Fitting a minibinder to skeletal organic matrix protein 5

A site that mixes strand edges, hydrophobic patches and charged loops poses a chemical problem: a binder must cover the nonpolar surface while supplying partners for the polar groups it buries. Here the site belonged to skeletal organic matrix protein 5 from Astrocoeniina, and the binder had 66 residues. All structures and binding outcomes were computed, and none was measured.

Target sequence, possibly a single domain: MKRKKTFHYSSSFWSDREVYNLAGAKTGFDKQETKLPSYWETHFSKICLGMRNGNTTRFVVIRRCANSLYALIADGRYRPFSLGRKKWKSLIGPQASLQKNCSKEGFNVVGQYCYSKARIGIIANNENDCLSCDSRIGYGTGGLHDDSNTCGNEARYSPDGVKNIKAMGYILVQ

Starting binder: EKKAFVPVIVFDYDESSSGLAKFFSKKIPKNMSQDEQIKELRKLAKKIKNKEAKRDIEAFIKLLEE

Computed backbone of the complex, before any changes:
């Protein structure tokens, strides 16, 4: 069953206090896309980001204190953190594709021309600027060329080439 | 004692193979410790027949034990 764009970059779920799929426990695998009250209710000192590409699930941990993810994301302001290109690619695995320049990463990341967007992620470019970023890895993504890819890796051009990898994703806090 | 990781958002492009999504779709006690979370994850992994879903859970357990 194809994923709807429930958590696309432009989704109101990033900016409101609405749950999605509270019936997930009843249906199990059929409705696995989920937003829980913990998005706005849970303070934390760590974020765990997970992606499953194919048969392999990979994780990274970000040490960041906040009252909630809502507090970091809902207002749409860019908030940087530094995970690094290598760590972002490690979520996808060997197929990852990410250009080497710009490397803007954090919360609410958008290139100037809006070609790549991520609510939590990294965008990158082949030029030494963040205008026309052609590649991204992250969560709550959007942009060119597959705007329906809301979690995973979307990329064009060198050095790693064209990729459209839609991953299962997890955002957890501790 | 460390607290359990709490789920916030799950993205799913492959519903049939997600063991972590299945784990997090259950009600988890609010005061669960990370050690208790590992135990519950191990219990679920033993019950799951789907190899990909089982592998998913085992990868998370490995992260928690690091």
């Amino acid at each position: 069953m194809k994923r709807k764009k429930t958590f696309h970059y432009s989704s109101s779920f990033w900016s409101d206090r609405e749950v999605y799929n509270l019936a997930g426990a009843k249906t199990g695998f059929d409705k696995q896309e989920t937003k829980l009250p913990s998005y706005w209710e849970t303070h934390f000192s760590k974020i765990c980001l997970g992606m499953r590409n194919g048969n392999t699930t990979r994780f990274v941990v970000i040490r960041r204190c906040a009252n909630s993810l809502y507090a970091l994301i809902a207002d749409g302001r860019y908030r940087p953190f530094s995970l690094g290109r290598k760590k972002w690619k490690s979520l996808i695995g060997p197929q990852a594709s990410l250009q080497k320049n710009c490397s803007k990463e954090g919360f609410n990341v958008v290139g100037q021309y809006c070609y790549s967007k991520a609510r939590i992620g990294i965008i990158a470019n082949n030029e030494n600027d963040c205008l026309s970023c052609d590649s991204r890895i992250g969560y709550g993504t959007g942009g060119l060329h597959d705007d329906s890819n809301t979690c995973g890796n979307e990329a064009r051009y060198s050095p790693d080439g064209v990729k459209n990898i839609k991953a299962m994703g997890y955002i957890l806090v501790q | 004692e460390k607290k359990a990781f709490v789920p916030v958002i799950v993205f799913d492009y492959d519903e049939s193979s997600s063991g972590l999504a299945k784990f997090f779709s259950k009600k988890i006690p609010k005061n669960m410790s990370q050690d208790e979370q590992i135990k519950e994850l191990r219990k679920l992994a033993k019950k799951i027949k789907n190899k990909e879903a089982k592998r998913d859970i085992e990868a998370f357990i490995k992260l928690l034990e690091e």

Binder residues 6–11 formed a strand, hydrogen-bonded to target T34 and L36 on one side and G169, I171 and V173 on the other. The binder's first and third helices lay near target F59 and Y170. Each variant was built on the best design so far, called the reference, and compared with it. Substitutions always refer to the binder.

F5I/Y13F/E15Q altered three loop residues. F5 had rested against target C48 and L172–Q174, Y13 against target R3 and K166, and E15 had grazed target K31. This variant's predicted affinity sank below the reference. Although Q15 hydrogen-bonded to target R52, I5 lost target V173 and F13 traded target R3 for A167. The smaller side chain at position 5 may have covered its patch less well.

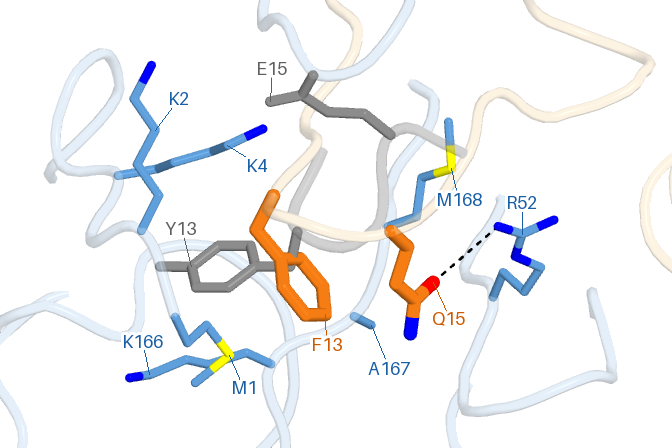
Y13F and E15Q near target R52, K166 and A167, with old side chains gray, new ones orange and target residues blue. The close-ups each come from a single predicted structure, whose polar contacts are dashed; a bond that most other predictions lack is treated as absent in the text.

Next came P7L/D12N/S18D. P7 had touched target L36, D12 target Q32 and M168, and S18 had hydrogen-bonded to target Y170. The combination hurt predicted binding. L7 added target L172, N12 bonded to the backbone of target K31, and D18 kept the Y170 bond. These contacts did not explain the decline, though a carboxylate may be costly to bury at position 18.

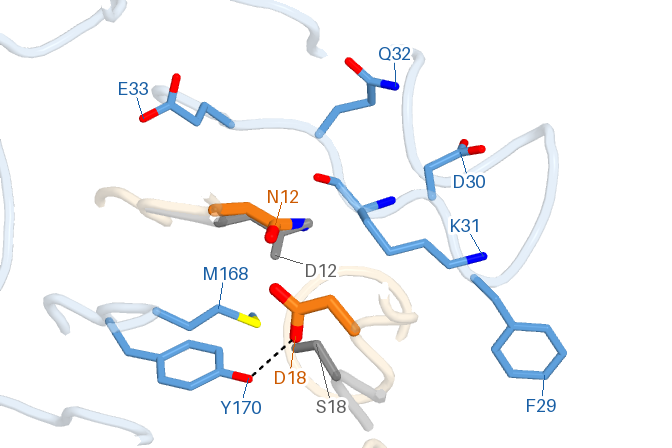
D12N and S18D near target K31, M168 and Y170.

In E15S/E52P/D56R, the two glutamates had only brushed the target, whereas D56 had hydrogen-bonded to target T57 and Y170. Together, the substitutions severely impaired modelled binding. R56 lost both bonds and brought positive charge close to target R52. Repulsion was a plausible cause, and proline may also have disturbed the helix.

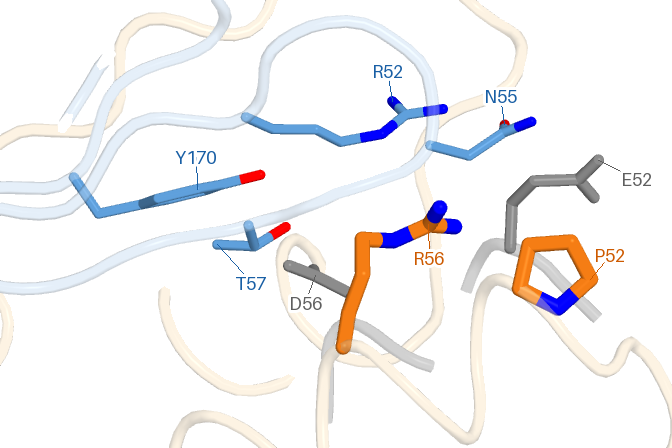
D56R and E52P near target R52, T57 and Y170.

E15N/R55Q/L63F replaced residues lying near target K31, N55 and F59, respectively. It appeared to improve predicted binding and became the reference. N15 settled against target K31, Q55 hydrogen-bonded to target T57, and F63 spanned target C48, F59 and V61. The larger ring probably covered this hydrophobic patch better, although its contribution was not isolated.

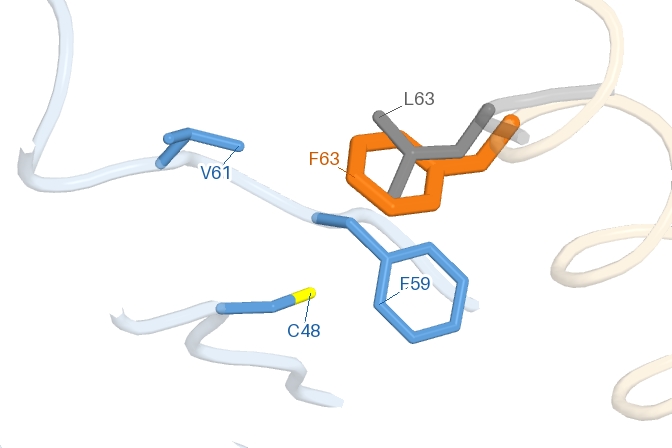
L63F beside target C48, F59 and V61.

F5Y/L20I changed F5, now also touching target K46, and L20, which lay against target F59 and Y170. Computed affinity fell below the reference. Y5 lost target K46, and I20 had no lasting contact with the target, suggesting that leucine's shape suited the aromatic pair better than that of its isomer.

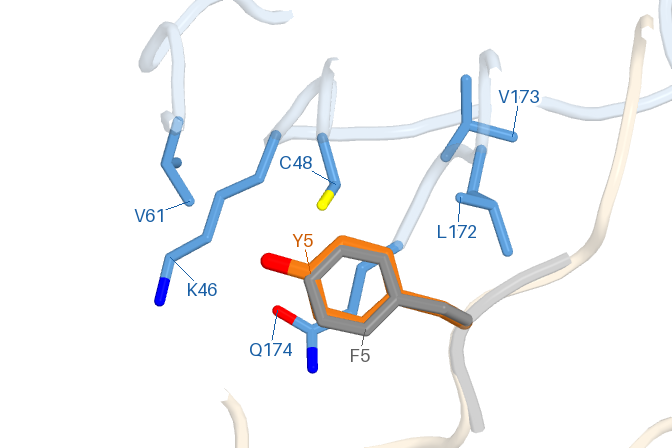
F5Y near target K46, C48 and L172–Q174.

Consider D12N/K22L. D12 had bonded to the backbone of target Q32, and K22 had touched target F29. The pair helped predicted binding and was carried forward. N12 hydrogen-bonded to target K31 and E33, L22 met target D30, and binder S17 and S18 both gained bonds to that aspartate. Removing a negative charge beside an acidic loop may have allowed a closer fit. D12N had also occurred in an unfavorable variant, so its companions evidently mattered.

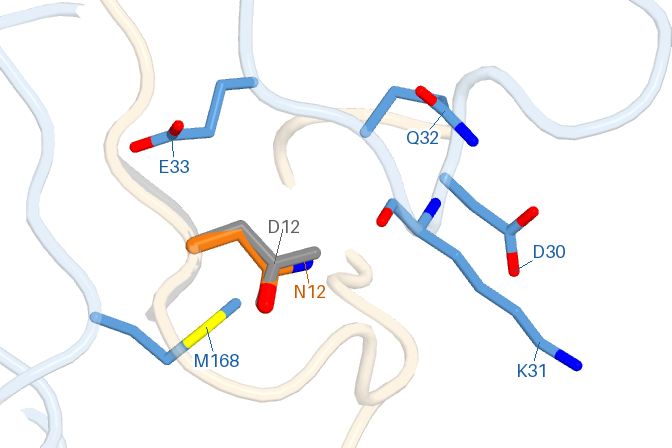
D12N beside target D30–E33 and M168.

In S18A/A21G/A59L, S18 had bonded to target D30 and Y170, A21 had touched target D30, and A59 target T57. Introducing these substitutions impaired modelled binding. L59 added target T56, but A18 lost both hydrogen bonds and G21 hardly reached the target. A weaker hold on the target loop probably outweighed the gain.

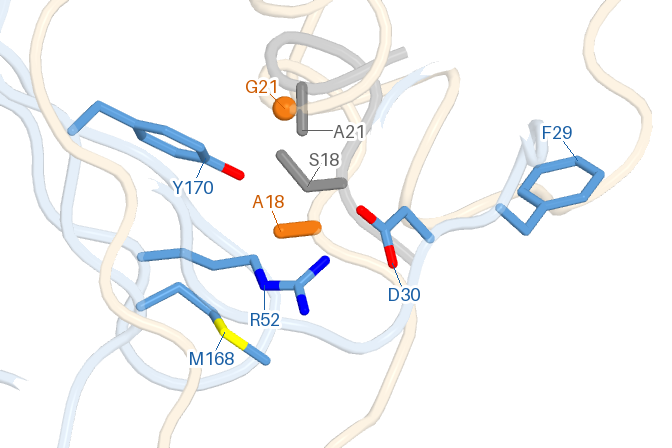
S18A and A21G near target D30, M168 and Y170.

S16Y/L20R/D56N replaced S16, hydrogen-bonded to target R52, and L20, still against target F59 and Y170. It also neutralized D56, which now formed a salt bridge with target R52. The change appeared to weaken predicted binding greatly. The binder shifted, Y16 lost contact, and R20 left the aromatic pair. N56 made hydrogen bonds but no salt bridge, so both nonpolar and electrostatic losses may have contributed.

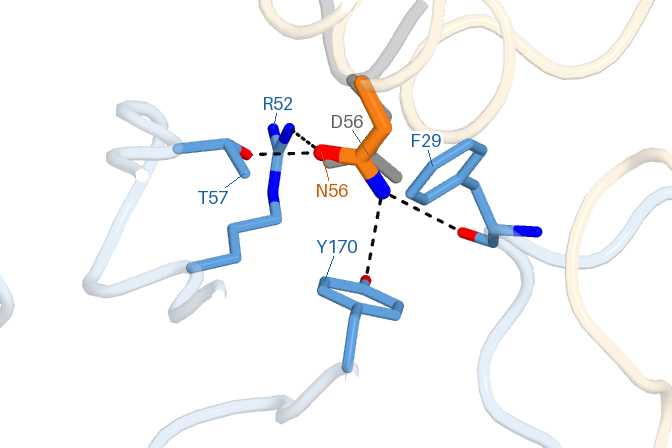
D56N near target F29, R52, T57 and Y170.

P7L/A21Q/E52L altered residues touching target L36, D30 and the backbone of R52, respectively. Its predicted affinity rose, making it the new reference. L7 again added target L172, and L52 lay against target R52 and N55. Q21 hydrogen-bonded to target T34 and the backbones of F29 and Q32. Its amide plausibly fastened the loop in a way alanine could not, though any of the three could have helped.

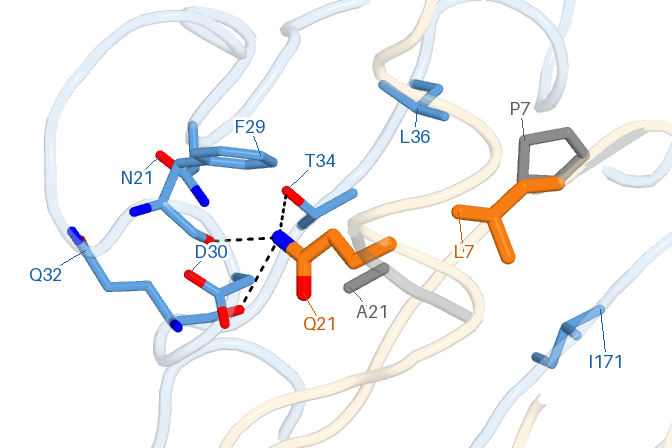
A21Q and P7L near target F29, Q32, T34 and L36.

V6K/I9M concerned the strand. V6 had paired with target V173 through its backbone, while I9 had nestled among target F7, W14, K35, Y39 and I171. The pair left predicted binding about the same, and the reference stood. Both positions kept their contacts, presumably because backbone pairing tolerated lysine and flexible methionine fitted the pocket.

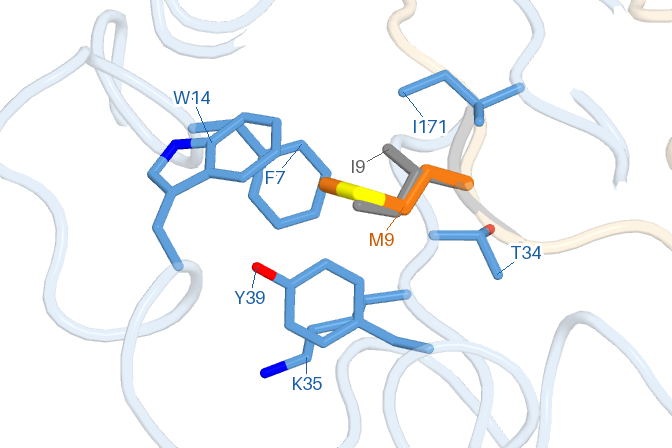
I9M among target F7, W14, Y39 and I171.

E1Q/V6K/N50D combined the same change at the V173-paired position with changes to two residues lacking persistent target contacts. These had little effect on modelled binding and were not kept. K6 preserved the pairing, and Q1 and D50 stayed clear of the interface, which probably explained the tolerance.

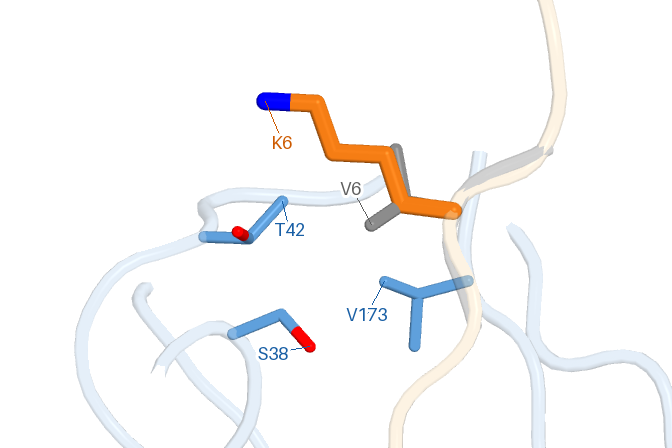
V6K near target S38, T42 and V173.

In F5W/V10N/L22I, F5 had covered target C48 and L172–Q174, V10 had touched target T34 and Y170, and L22 target F29 and D30. The variant appeared to leave predicted binding unchanged and was set aside. W5 added target K46 and I47, and N10 bonded to the backbone of target G169, but I22 lost target F29. Gains and losses may have cancelled.

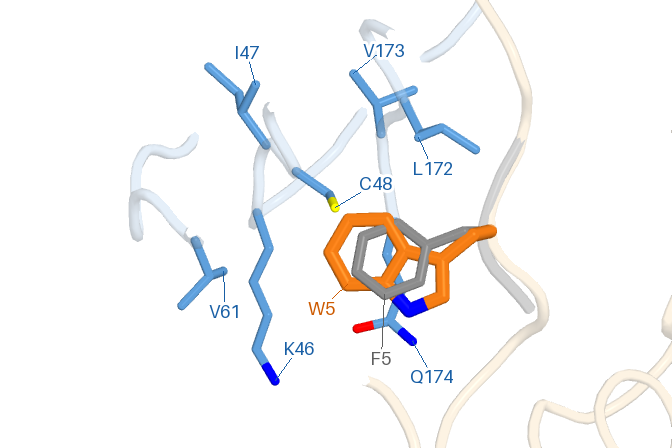
F5W near target K46–C48 and L172–Q174.

I9M/Y13P/S17P changed the pocket-bound I9, Y13 beside target K166 and A167, and S17, bonded to target D30 and R52. Computed affinity stayed level with the reference, which was retained. M9 and P13 preserved their contacts, while P17 exchanged the D30 bond for contact with target F29 and K31. The binder's loop seemed able to accommodate proline.

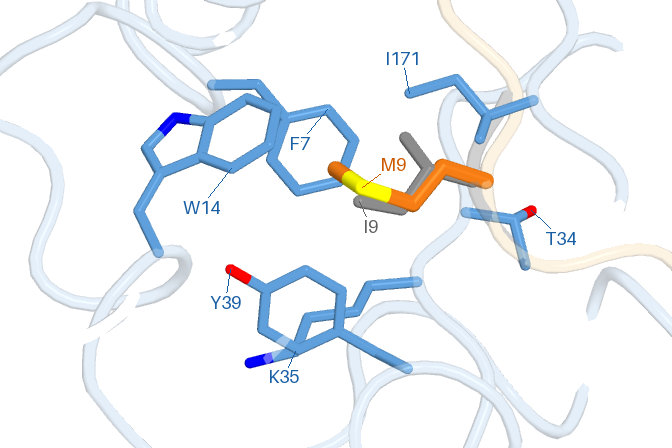
I9M near target W14, K35, Y39 and I171.

L7I/V10D/F11M altered three strand residues. L7 had touched target L36 and L172, V10 target T34 and Y170, and F11 had filled a pocket including target F7, W14, Y139 and I171. The combination badly hurt predicted binding. No reliable bound arrangement emerged, so contacts could not explain the result. Losing the ring and burying a charge were both plausible causes.

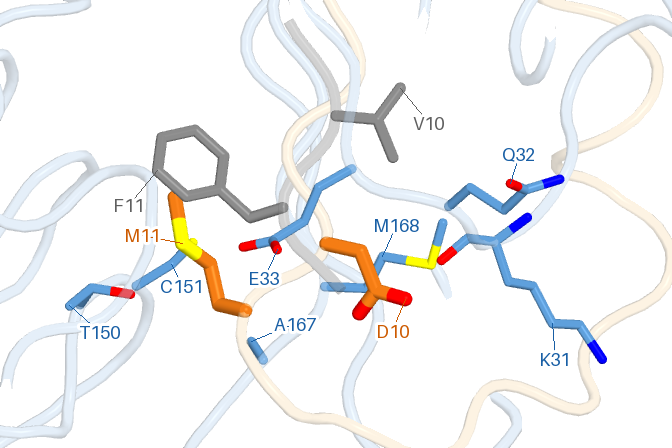
F11M and V10D near target E33, T150, C151 and M168.

L7F/L20F/D56E enlarged L7, between target L36 and L172, L20, against target F59, Y170 and L172, and D56, bonded to target R52, T57 and Y170. These substitutions sharply impaired modelled binding. Binder F7 lost target L36, and F20 lost target L172 and a backbone bond to Y170. E56 kept the salt bridge but lost the hydrogen bond to target T57. Preserving charge and hydrophobicity apparently did not suffice when size changed.

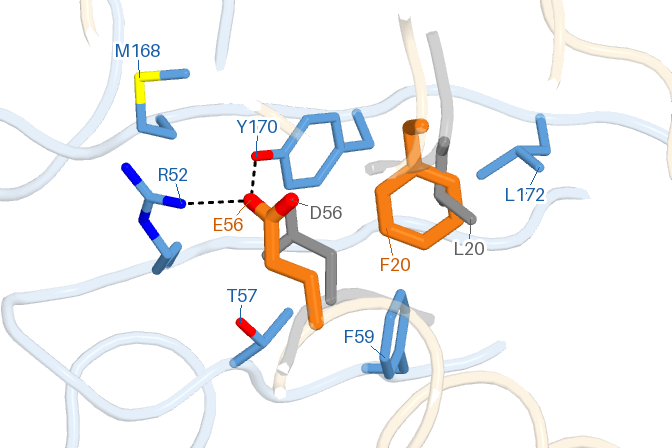
D56E and L20F near target R52, T57, F59 and Y170.

K2R/L7T replaced K2, near the like-charged target K46, and L7, bridging target L36 and L172. It appeared to weaken predicted binding. R2 left the charge clash in place, and T7 no longer touched target L172, probably because it was too short.

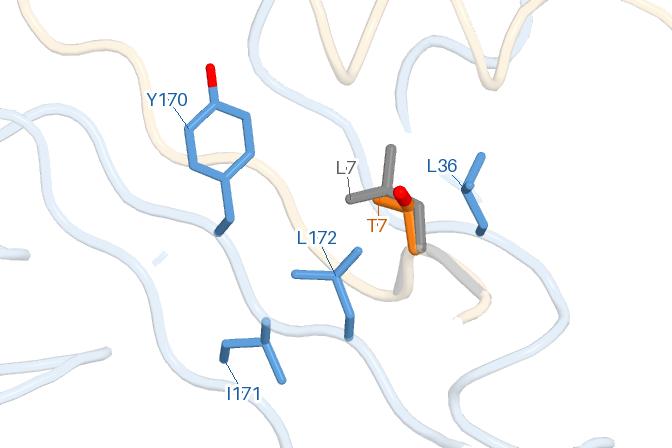
L7T near target L36 and L172.

The best design therefore carried E15N/R55Q/L63F, D12N/K22L and P7L/A21Q/E52L, and was predicted to bind far better than the starting binder.

Final binder: EKKAFVLVIVFNYDNSSSGLQLFFSKKIPKNMSQDEQIKELRKLAKKIKNKLAKQDIEAFIKFLEE

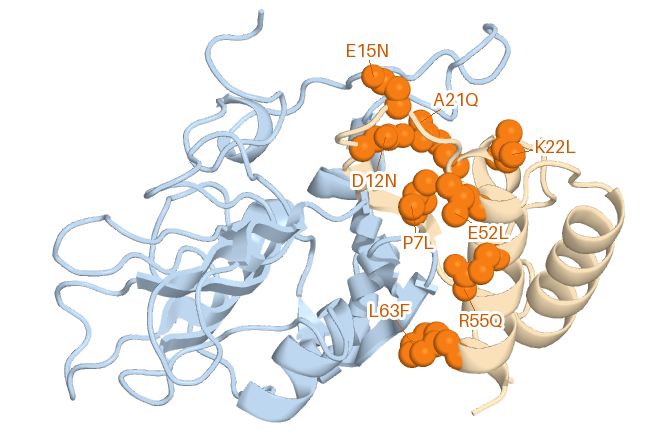
The final complex, with the target pale blue, the binder pale orange and side chains differing from the start as orange spheres.

The predictions favored a binder strand with intact backbone pairing, hydrophobic V8, isoleucine or methionine at 9, and aromatic F11 as anchors. Leucine at 7 bridged target L36 and L172, while phenylalanines at 5 and 63 covered the surface around target C48. Near target Y170, the favored binder residues were a small polar S18, leucine at 20 and a short acidic D56 facing target R52. Neutral amides at 12, 21 and 55 supplied hydrogen bonds, with leucines at 22 and 52 adding contact. Binder positions 1, 6, 13, 17 and 50 seemed more forgiving. Although substitutions were always tested in groups, the predictions argued against replacing L20, changing the charge or length of D56, shortening L7, or combining an acid at 10 with loss of the ring at 11.